Some surfaces ask a binder for two things at once. This one is mostly helix, with greasy side chains interspersed with acidic ones. A binder has to bury the greasy parts against matching surface, yet leave no acidic group buried without a partner. The exercise here is to work out which side chains can do both.

The target is HU-alpha from Pseudomonas, one of the small HU proteins that bind and help organize bacterial DNA. The binder is a nanobody, a single antibody domain that makes contact mainly through three loops, CDR1, CDR2 and CDR3. Numbering runs sequentially along each chain shown and does not follow an antibody scheme.

Target sequence: MNKKQLINDIAKRAEMTRVEAGFVLNEFLDAVASALIAGERISLVGFGQFTVNHVPKRQGRNPQTGKKITIAARNKPVFKPGKKLKEAVR

Starting nanobody: QVQLVESGGGLVQAGGSLRLSCAASGSTFSDYFMGWYRQAPGKQRDFLAVISTSDDTPYADSVKGRFTISRDNAKNTAYLQMNSLKVEDTAVYYCAAYTILDPSRKYWGQGTQVTVSS

Predicted starting complex, target first:
């Protein structure tokens, strides 16, 4: 299922046009992204949590040269499903 | 919950303008998407415009360039400015409010009649 198909499904479920449903979906995605950029998290009761994991600096090797390199720390956006969602797909 | 009351409808000649208002009570207005819709006799309710909590505003193609949605969070009111009105715009106009997390559960106003005469 791609984004267009999801918008069509939302439009049917919410009894709205595809234009309105697409707008609502994009506003939701923008809200999640903005919160995560600001260091916040989004918890949706009965569904799950959007958050950021910090991946610390670590050592690795260049696979072409074999030289030691430092792999920089980074932030990783993640979704943590809640219990209800985990049970629904089991 | 939120209660909505539309006003500003009436009779107007083609080419004219009207401004509709949708006054909200009973909840935090700034948390809601506010939408305008219309229903002509014997037809389905049509989407016209919606304004998000961050003031982004999509429009239906049939009203782009003629209608403008806006909101005033201090007055708990949404507006629909309608310009260059046509006879085909004759309908009952409704406002609705919903949150981004539950867009299928809209709170509706009672509607206000707009009649455009030639």
């Amino acid at each position: 299922m791609n984004k267009k198909q999801l918008i069509n499904d939302i439009a049917k479920r919410a009894e709205m046009t595809r234009v309105e449903a697409g707008f609502v979906l994009n506003e939701f995605l923008d809200a999640v992204a903005s919160a995560l950029i600001a260091g916040e998290r989004i918890s949706l009761v009965g569904f799950g949590q959007f958050t950021v994991n910090h991946v610390p600096k670590r050592q690795g090797r260049n696979p072409q040269t074999g030289k030691k390199i430092t792999i920089a720390a980074r932030n990783k956006p993640v979704f943590k499903p809640g219990k209800k969602l985990k049970e629904a797909v089991r | 919950q939120v209660q909505l009351v539309e006003s500003g409808g009436g009779l107007v000649q083609a080419g004219g303008s009207l401004r509709l208002s949708c006054a909200a009570s009973g909840s935090t207005f700034s948390d809601y998407f506010m939408g305008w819709y219309r229903q002509a006799p014997g037809k389905q309710r049509d989407f016209l415009a919606v304004i998000s909590t961050s003031d982004d505003t999509p429009y239906a193609d049939s009203v782009k360039g003629r209608f403008t949605i806006s909101r005033d969070n201090a007055k708990n009111t949404a507006y629909l400015q309608m310009n260059s009105l046509k006879v085909e715009d004759t309908a009952v106009y409704y406002c609705a409010a919903y949150t981004i997390l539950d867009p299928s559960r809209k709170y509706w106003g009672q509607g206000t009649q707009v009649t455009v005469s030639s």

Both the complexes and the effects of the edits are computed, by modelling each interface and scoring it; nothing here is measured.

On the target, the greasy surface includes A14, M16, F23, V24 and F28, and the acidic residues are E20, E27 and D30. In the starting model, the binder's F33 in CDR1 lies against F23, V24 and E27. CDR2 covers F23 and E27, while CDR3 reaches A14, E20, V24, F28 and L44. Two framework residues, Y37 and F47, lean on E20, and Y37 also hydrogen-bonds to it. At each step, try to guess the result from the chemistry before reading on.

The first step combines three edits: S52Y and S54N in CDR2, and Y98F in CDR3. Predicted affinity decreases sharply, and the starting design stays the best so far. Before the edits, S52 touches F23 and hydrogen-bonds to E27, S54 also hydrogen-bonds to E27, and Y98 hydrogen-bonds to E20 while covering V24. The edited complex gets no reliable model, so its contacts cannot be read. One likely factor is that phenylalanine lacks the hydroxyl tyrosine uses to reach E20, but three edits at once leave the blame unassigned.

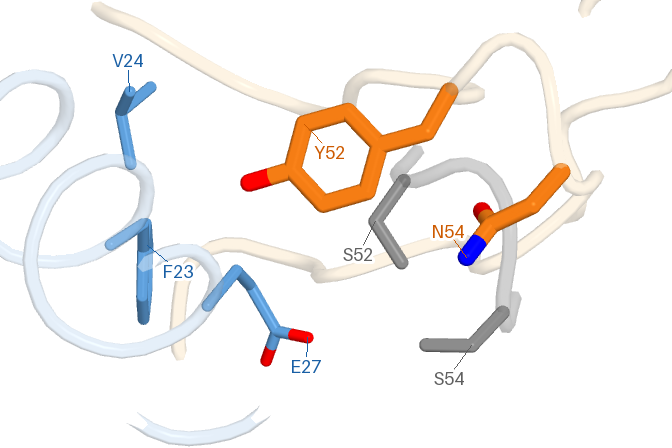
Close-up of S52Y and S54N, with the old side chains in gray, the new ones in orange, and the target's F23, V24 and E27 in blue. The close-ups each come from a single predicted structure, whose polar contacts are dashed; the text follows the consensus of the predictions, so the two can differ.

The second step is I100L, in CDR3. Predicted affinity stays about the same, so the edit is not carried forward. I100 sits against E27 and F28, and L100 does too. The two side chains are equally greasy and equal in size, which probably explains the tie. Small shifts elsewhere, including a new salt bridge from the binder's K106 to E20, bring no clear net gain.

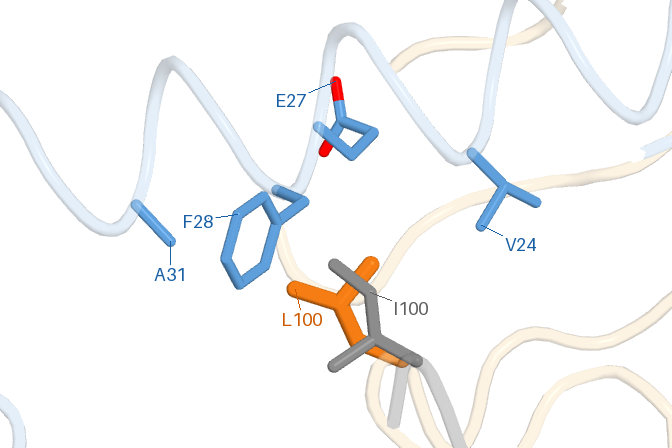
Close-up of I100L beside the target's V24, E27, F28 and A31.

Next comes K106R, near the end of CDR3. Predicted affinity increases, and R106 is carried forward. In the best design so far, K106 lies near A14, M16 and E20 but makes little of them. R106 forms a salt bridge with E20, hydrogen-bonds to the backbone of A14 and E15, and rests on M16. Both side chains are positive, so the gain probably comes from arginine's broader group, which can hold several partners at once.

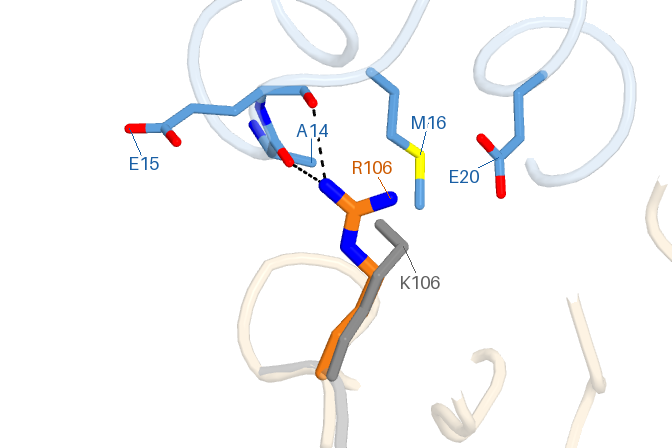
Close-up of K106R beside the target's A14, E15, M16 and E20.

The fourth step is S54R, in CDR2. Predicted affinity is essentially unchanged, and S54 stays. In the current model S54 only skims E27, whereas R54 forms salt bridges with both E27 and D30. That looks like a clear improvement on paper, but the neighboring D56 loses its packing against E27, which may offset it.

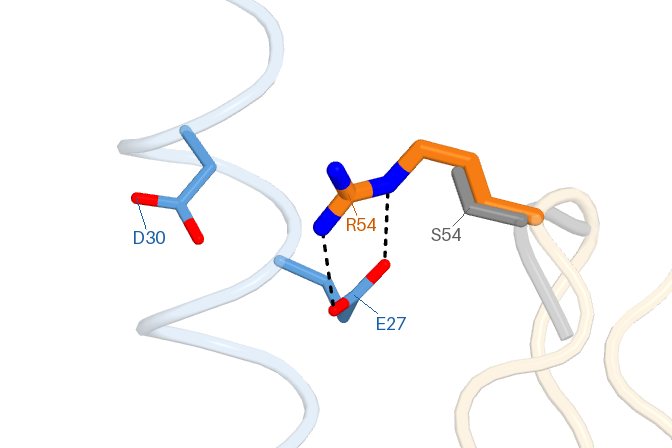
Close-up of S54R beside the target's E27 and D30.

The fifth step, Y98R, puts a positive charge in the middle of CDR3. The result is a steep decrease in predicted affinity, and Y98 is kept. Y98 covers M16 and V24 and hydrogen-bonds to E20. With E20 so close, an arginine might seem welcome, but the model finds no trustworthy arrangement for it. A plausible reason is that arginine gives up the aromatic ring that lies over M16 and V24.

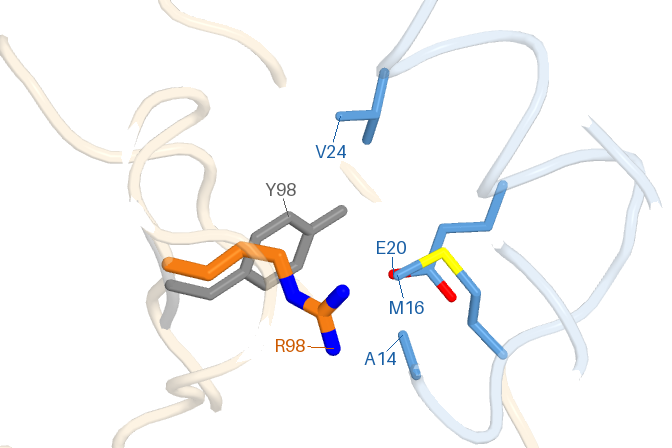
Close-up of Y98R beside the target's A14, M16, E20 and V24.

R106L then tests the arginine gained at the third step. Predicted affinity falls by a large margin, so R106 remains. The arginine was holding E20 and the backbone of A14 and E15 while resting on M16. No dependable pose emerges for L106. Leucine could still offer grease to M16, but it has neither charge nor hydrogen-bonding group for the other partners, which probably accounts for the loss.

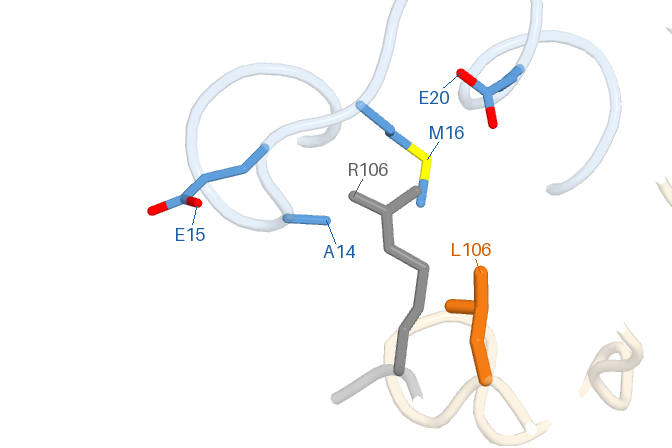
Close-up of R106L beside the target's A14, E15, M16 and E20.

The seventh step returns to position 98 with Y98K. Again there is a large decrease in predicted affinity, and the best design so far is unchanged. Y98's contacts with M16, V24 and E20 are the ones at stake, and the lysine version also lacks a credible model. Like arginine, lysine offers a positive charge to E20 but no ring for the greasy neighbors, so the same inference fits both.

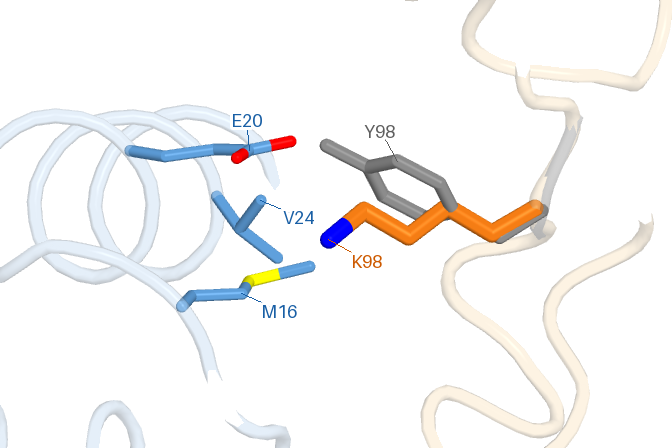
Close-up of Y98K, laid onto the earlier design's pose, beside the target's M16, E20 and V24.

In CDR2, the next edit is D56N. Predicted affinity increases, and N56 joins R106 in the best design so far. D56 packs against F23 and E27, but its negative charge sits close to the negative charge of E27. N56 is almost the same size, keeps both contacts and adds a hydrogen bond to E27. Relief from that repulsion is the likely benefit, and it seems to outweigh L101's lost contacts with F28 and L44.

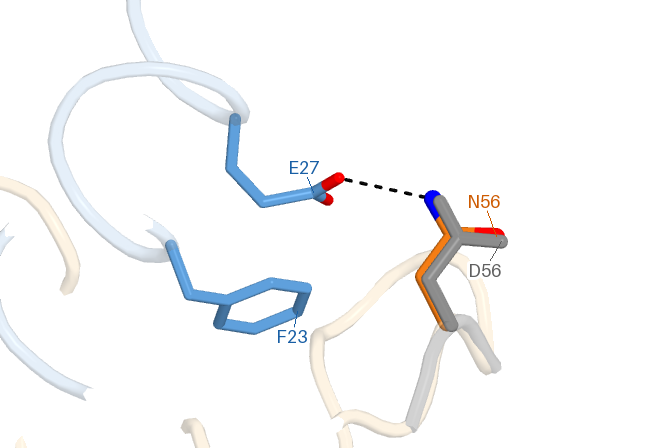
Close-up of D56N beside the target's F23 and E27.

The ninth step makes three edits together: T57I in CDR2, with P103M and R106H in CDR3. Predicted affinity drops steeply, and none is kept. T57 only grazes F23, P103 covers M16 and V24, and R106 holds its network around A14, E15, M16 and E20. The new complex has no pose worth interpreting. Histidine is shorter than arginine and often uncharged, so it may not replace that network, though the other two edits could matter as well.

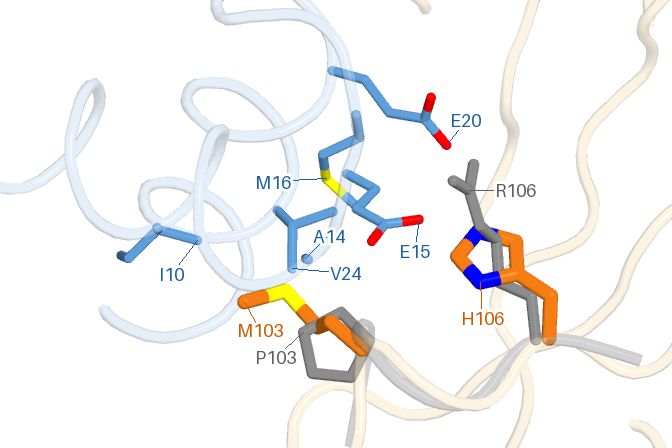
Close-up of P103M and R106H beside the target's I10, A14, E15, M16, E20 and V24.

P103Q changes that proline alone. The predicted affinity is much lower, and P103 stays. The proline lies against M16 and V24, both greasy, and no confident contacts can be assigned to Q103. Glutamine is polar, so it is probably a poorer match for this patch.

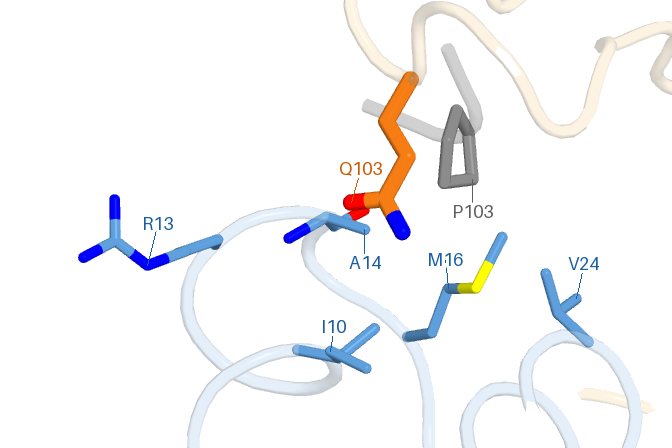
Close-up of P103Q, laid onto the earlier design's pose, beside the target's I10, R13, A14, M16 and V24.

The eleventh step combines S54R and P58N in CDR2 with S104A in CDR3. Predicted affinity increases, and all three edits are carried forward. R54 replaces a grazing serine with salt bridges to E27 and D30. N58 still touches F23, as P58 did, and A104 still touches A14, as S104 did. The new charge pairing is the most visible gain, yet S54R alone made no difference earlier, when D56 was still present. The credit therefore belongs to the set, and the contacts cannot divide it.

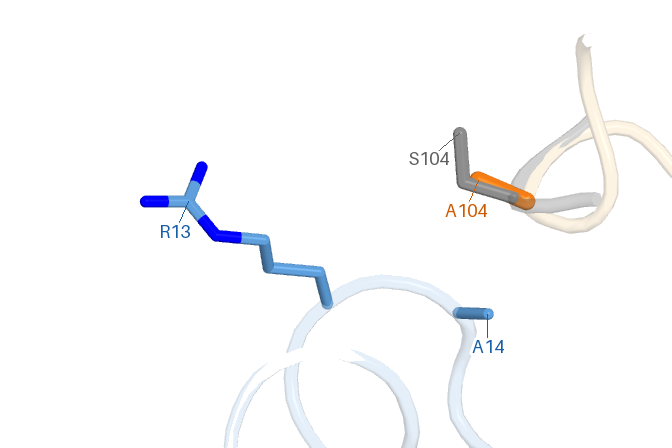
Close-up of S104A beside the target's R13 and A14.

V50E places an acid in CDR2. Predicted affinity decreases plainly, and V50 is retained. V50 lies against F23; E50 still does, but it also brings a negative charge near E20. Repulsion between the two is the likely problem. Y98 also loses its hydrogen bond to E20, and both Y98 and P103 lose contact with M16.

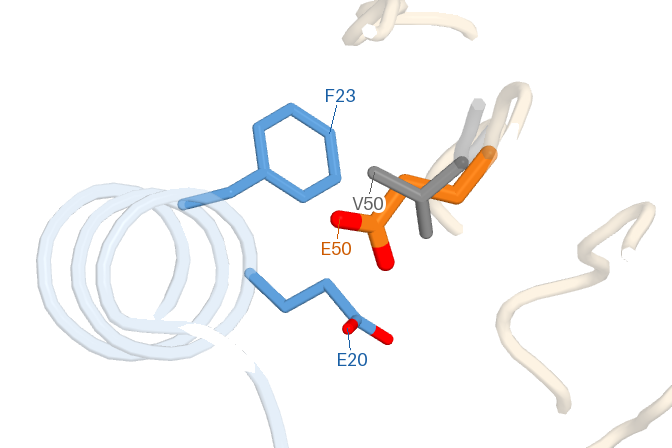
Close-up of V50E beside the target's E20 and F23.

Y98W offers position 98 a larger aromatic ring. Predicted affinity decreases sharply, so the tyrosine stays. Y98 touches M16, E20 and V24 and hydrogen-bonds to E20, while W98 keeps only V24. Nearby, R106 loses M16 and its bond to the backbone of A14. A ring alone is evidently not enough in this model; tryptophan's extra bulk may disturb the surroundings.

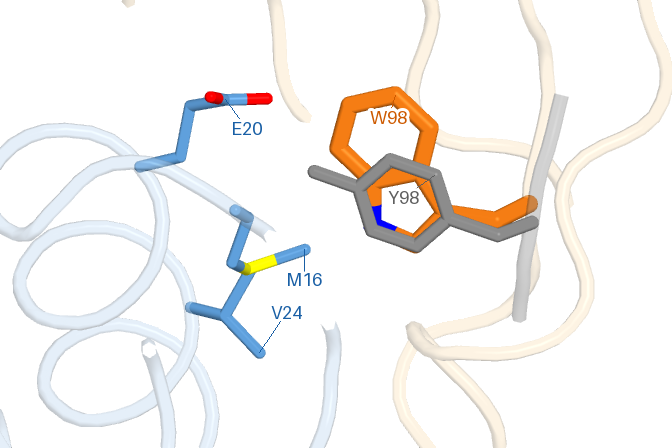
Close-up of Y98W beside the target's M16, E20 and V24.

R106F swaps the arginine for an aromatic ring. The predicted affinity falls far below that of the best design so far, and R106 stays. Its salt bridge to E20 and hydrogen bonds to the backbone of A14 and E15 have no obvious replacement, and F106 yields no reliable pose. As with leucine, the missing charge is the simplest explanation.

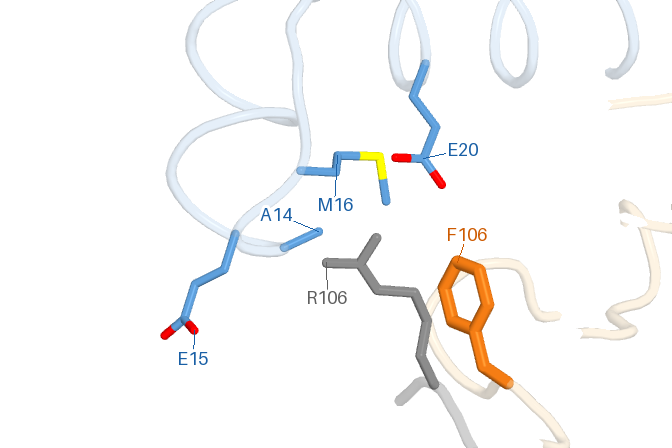
Close-up of R106F beside the target's A14, E15, M16 and E20.

F33Q changes the main CDR1 contact. A large decrease in predicted affinity follows, and F33 is kept. The phenylalanine covers F23, V24 and the side of E27; the model cannot place Q33 with confidence. Exchanging a greasy ring for a polar chain probably sacrifices much of the burial here.

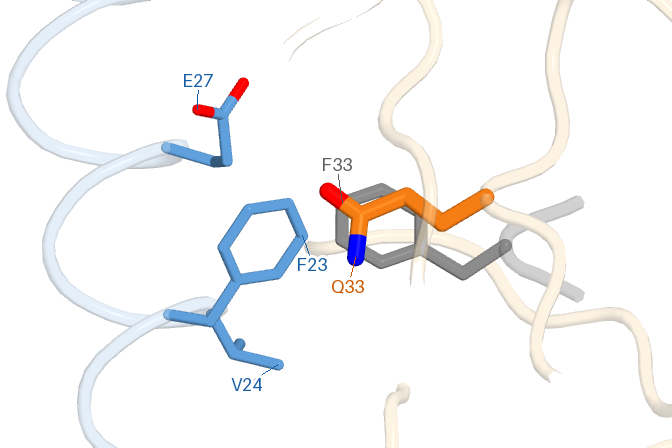
Close-up of F33Q beside the target's F23, V24 and E27.

S52N is a modest enlargement in CDR2. Even so, predicted affinity decreases sharply, and S52 remains. N52 keeps the hydrogen bond to E27 and the contact with F23, but loses its packing on E27. N56 loses both its hydrogen bond to E27 and its packing there. Asparagine's extra size may crowd this spot.

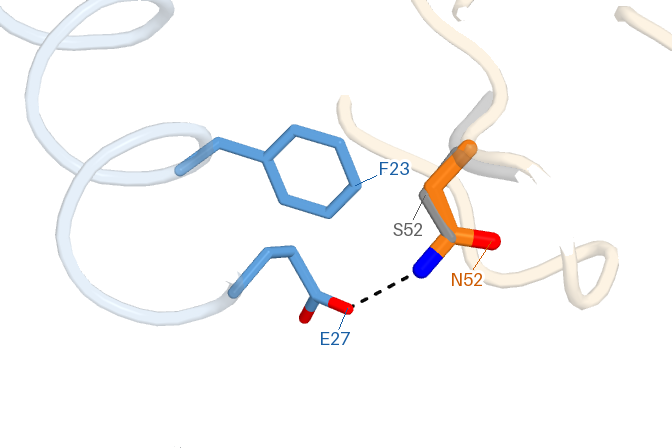
Close-up of S52N beside the target's F23 and E27.

The overall best is the design from the eleventh step, which carries S54R, D56N, P58N, S104A and K106R. Its predicted affinity is far higher than that of the start, and its modelled interface is confident.

Final nanobody: QVQLVESGGGLVQAGGSLRLSCAASGSTFSDYFMGWYRQAPGKQRDFLAVISTRDNTNYADSVKGRFTISRDNAKNTAYLQMNSLKVEDTAVYYCAAYTILDPARRYWGQGTQVTVSS

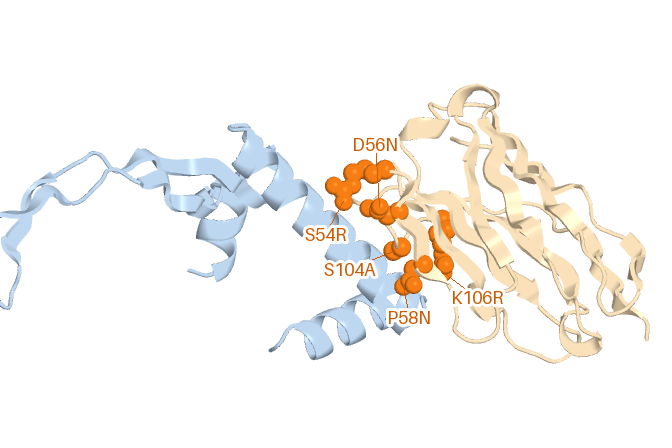
The whole final complex, with the target in pale blue, the binder in pale orange, and the side chains that differ from the start as orange spheres.

What does this target want from a binder? The predictions favor greasy contact around F23, V24 and M16, joined to positive or neutral polar groups that satisfy E20 and E27. F33 supplies an aromatic ring, and glutamine does not replace it. Position 98 favors tyrosine, which pairs a ring with a hydrogen bond to E20; arginine, lysine and tryptophan each fare far worse alone. Position 106 favors arginine over lysine, and leucine and phenylalanine fail there. P103 suits its greasy patch better than glutamine does, while isoleucine and leucine are interchangeable at 100.

In CDR2, the predictions favor a small serine at 52, a neutral asparagine at 56 and a greasy valine at 50. Arginine at 54 is promising but proven only in company, and the separate effects of N58 and A104 remain unknown. Y37 and F47 touch E20 throughout but were never varied, so their importance is untested. Above all, avoid placing acids beside E20 or E27, and do not assume that a positive charge near an acid will help if it costs a well-packed ring.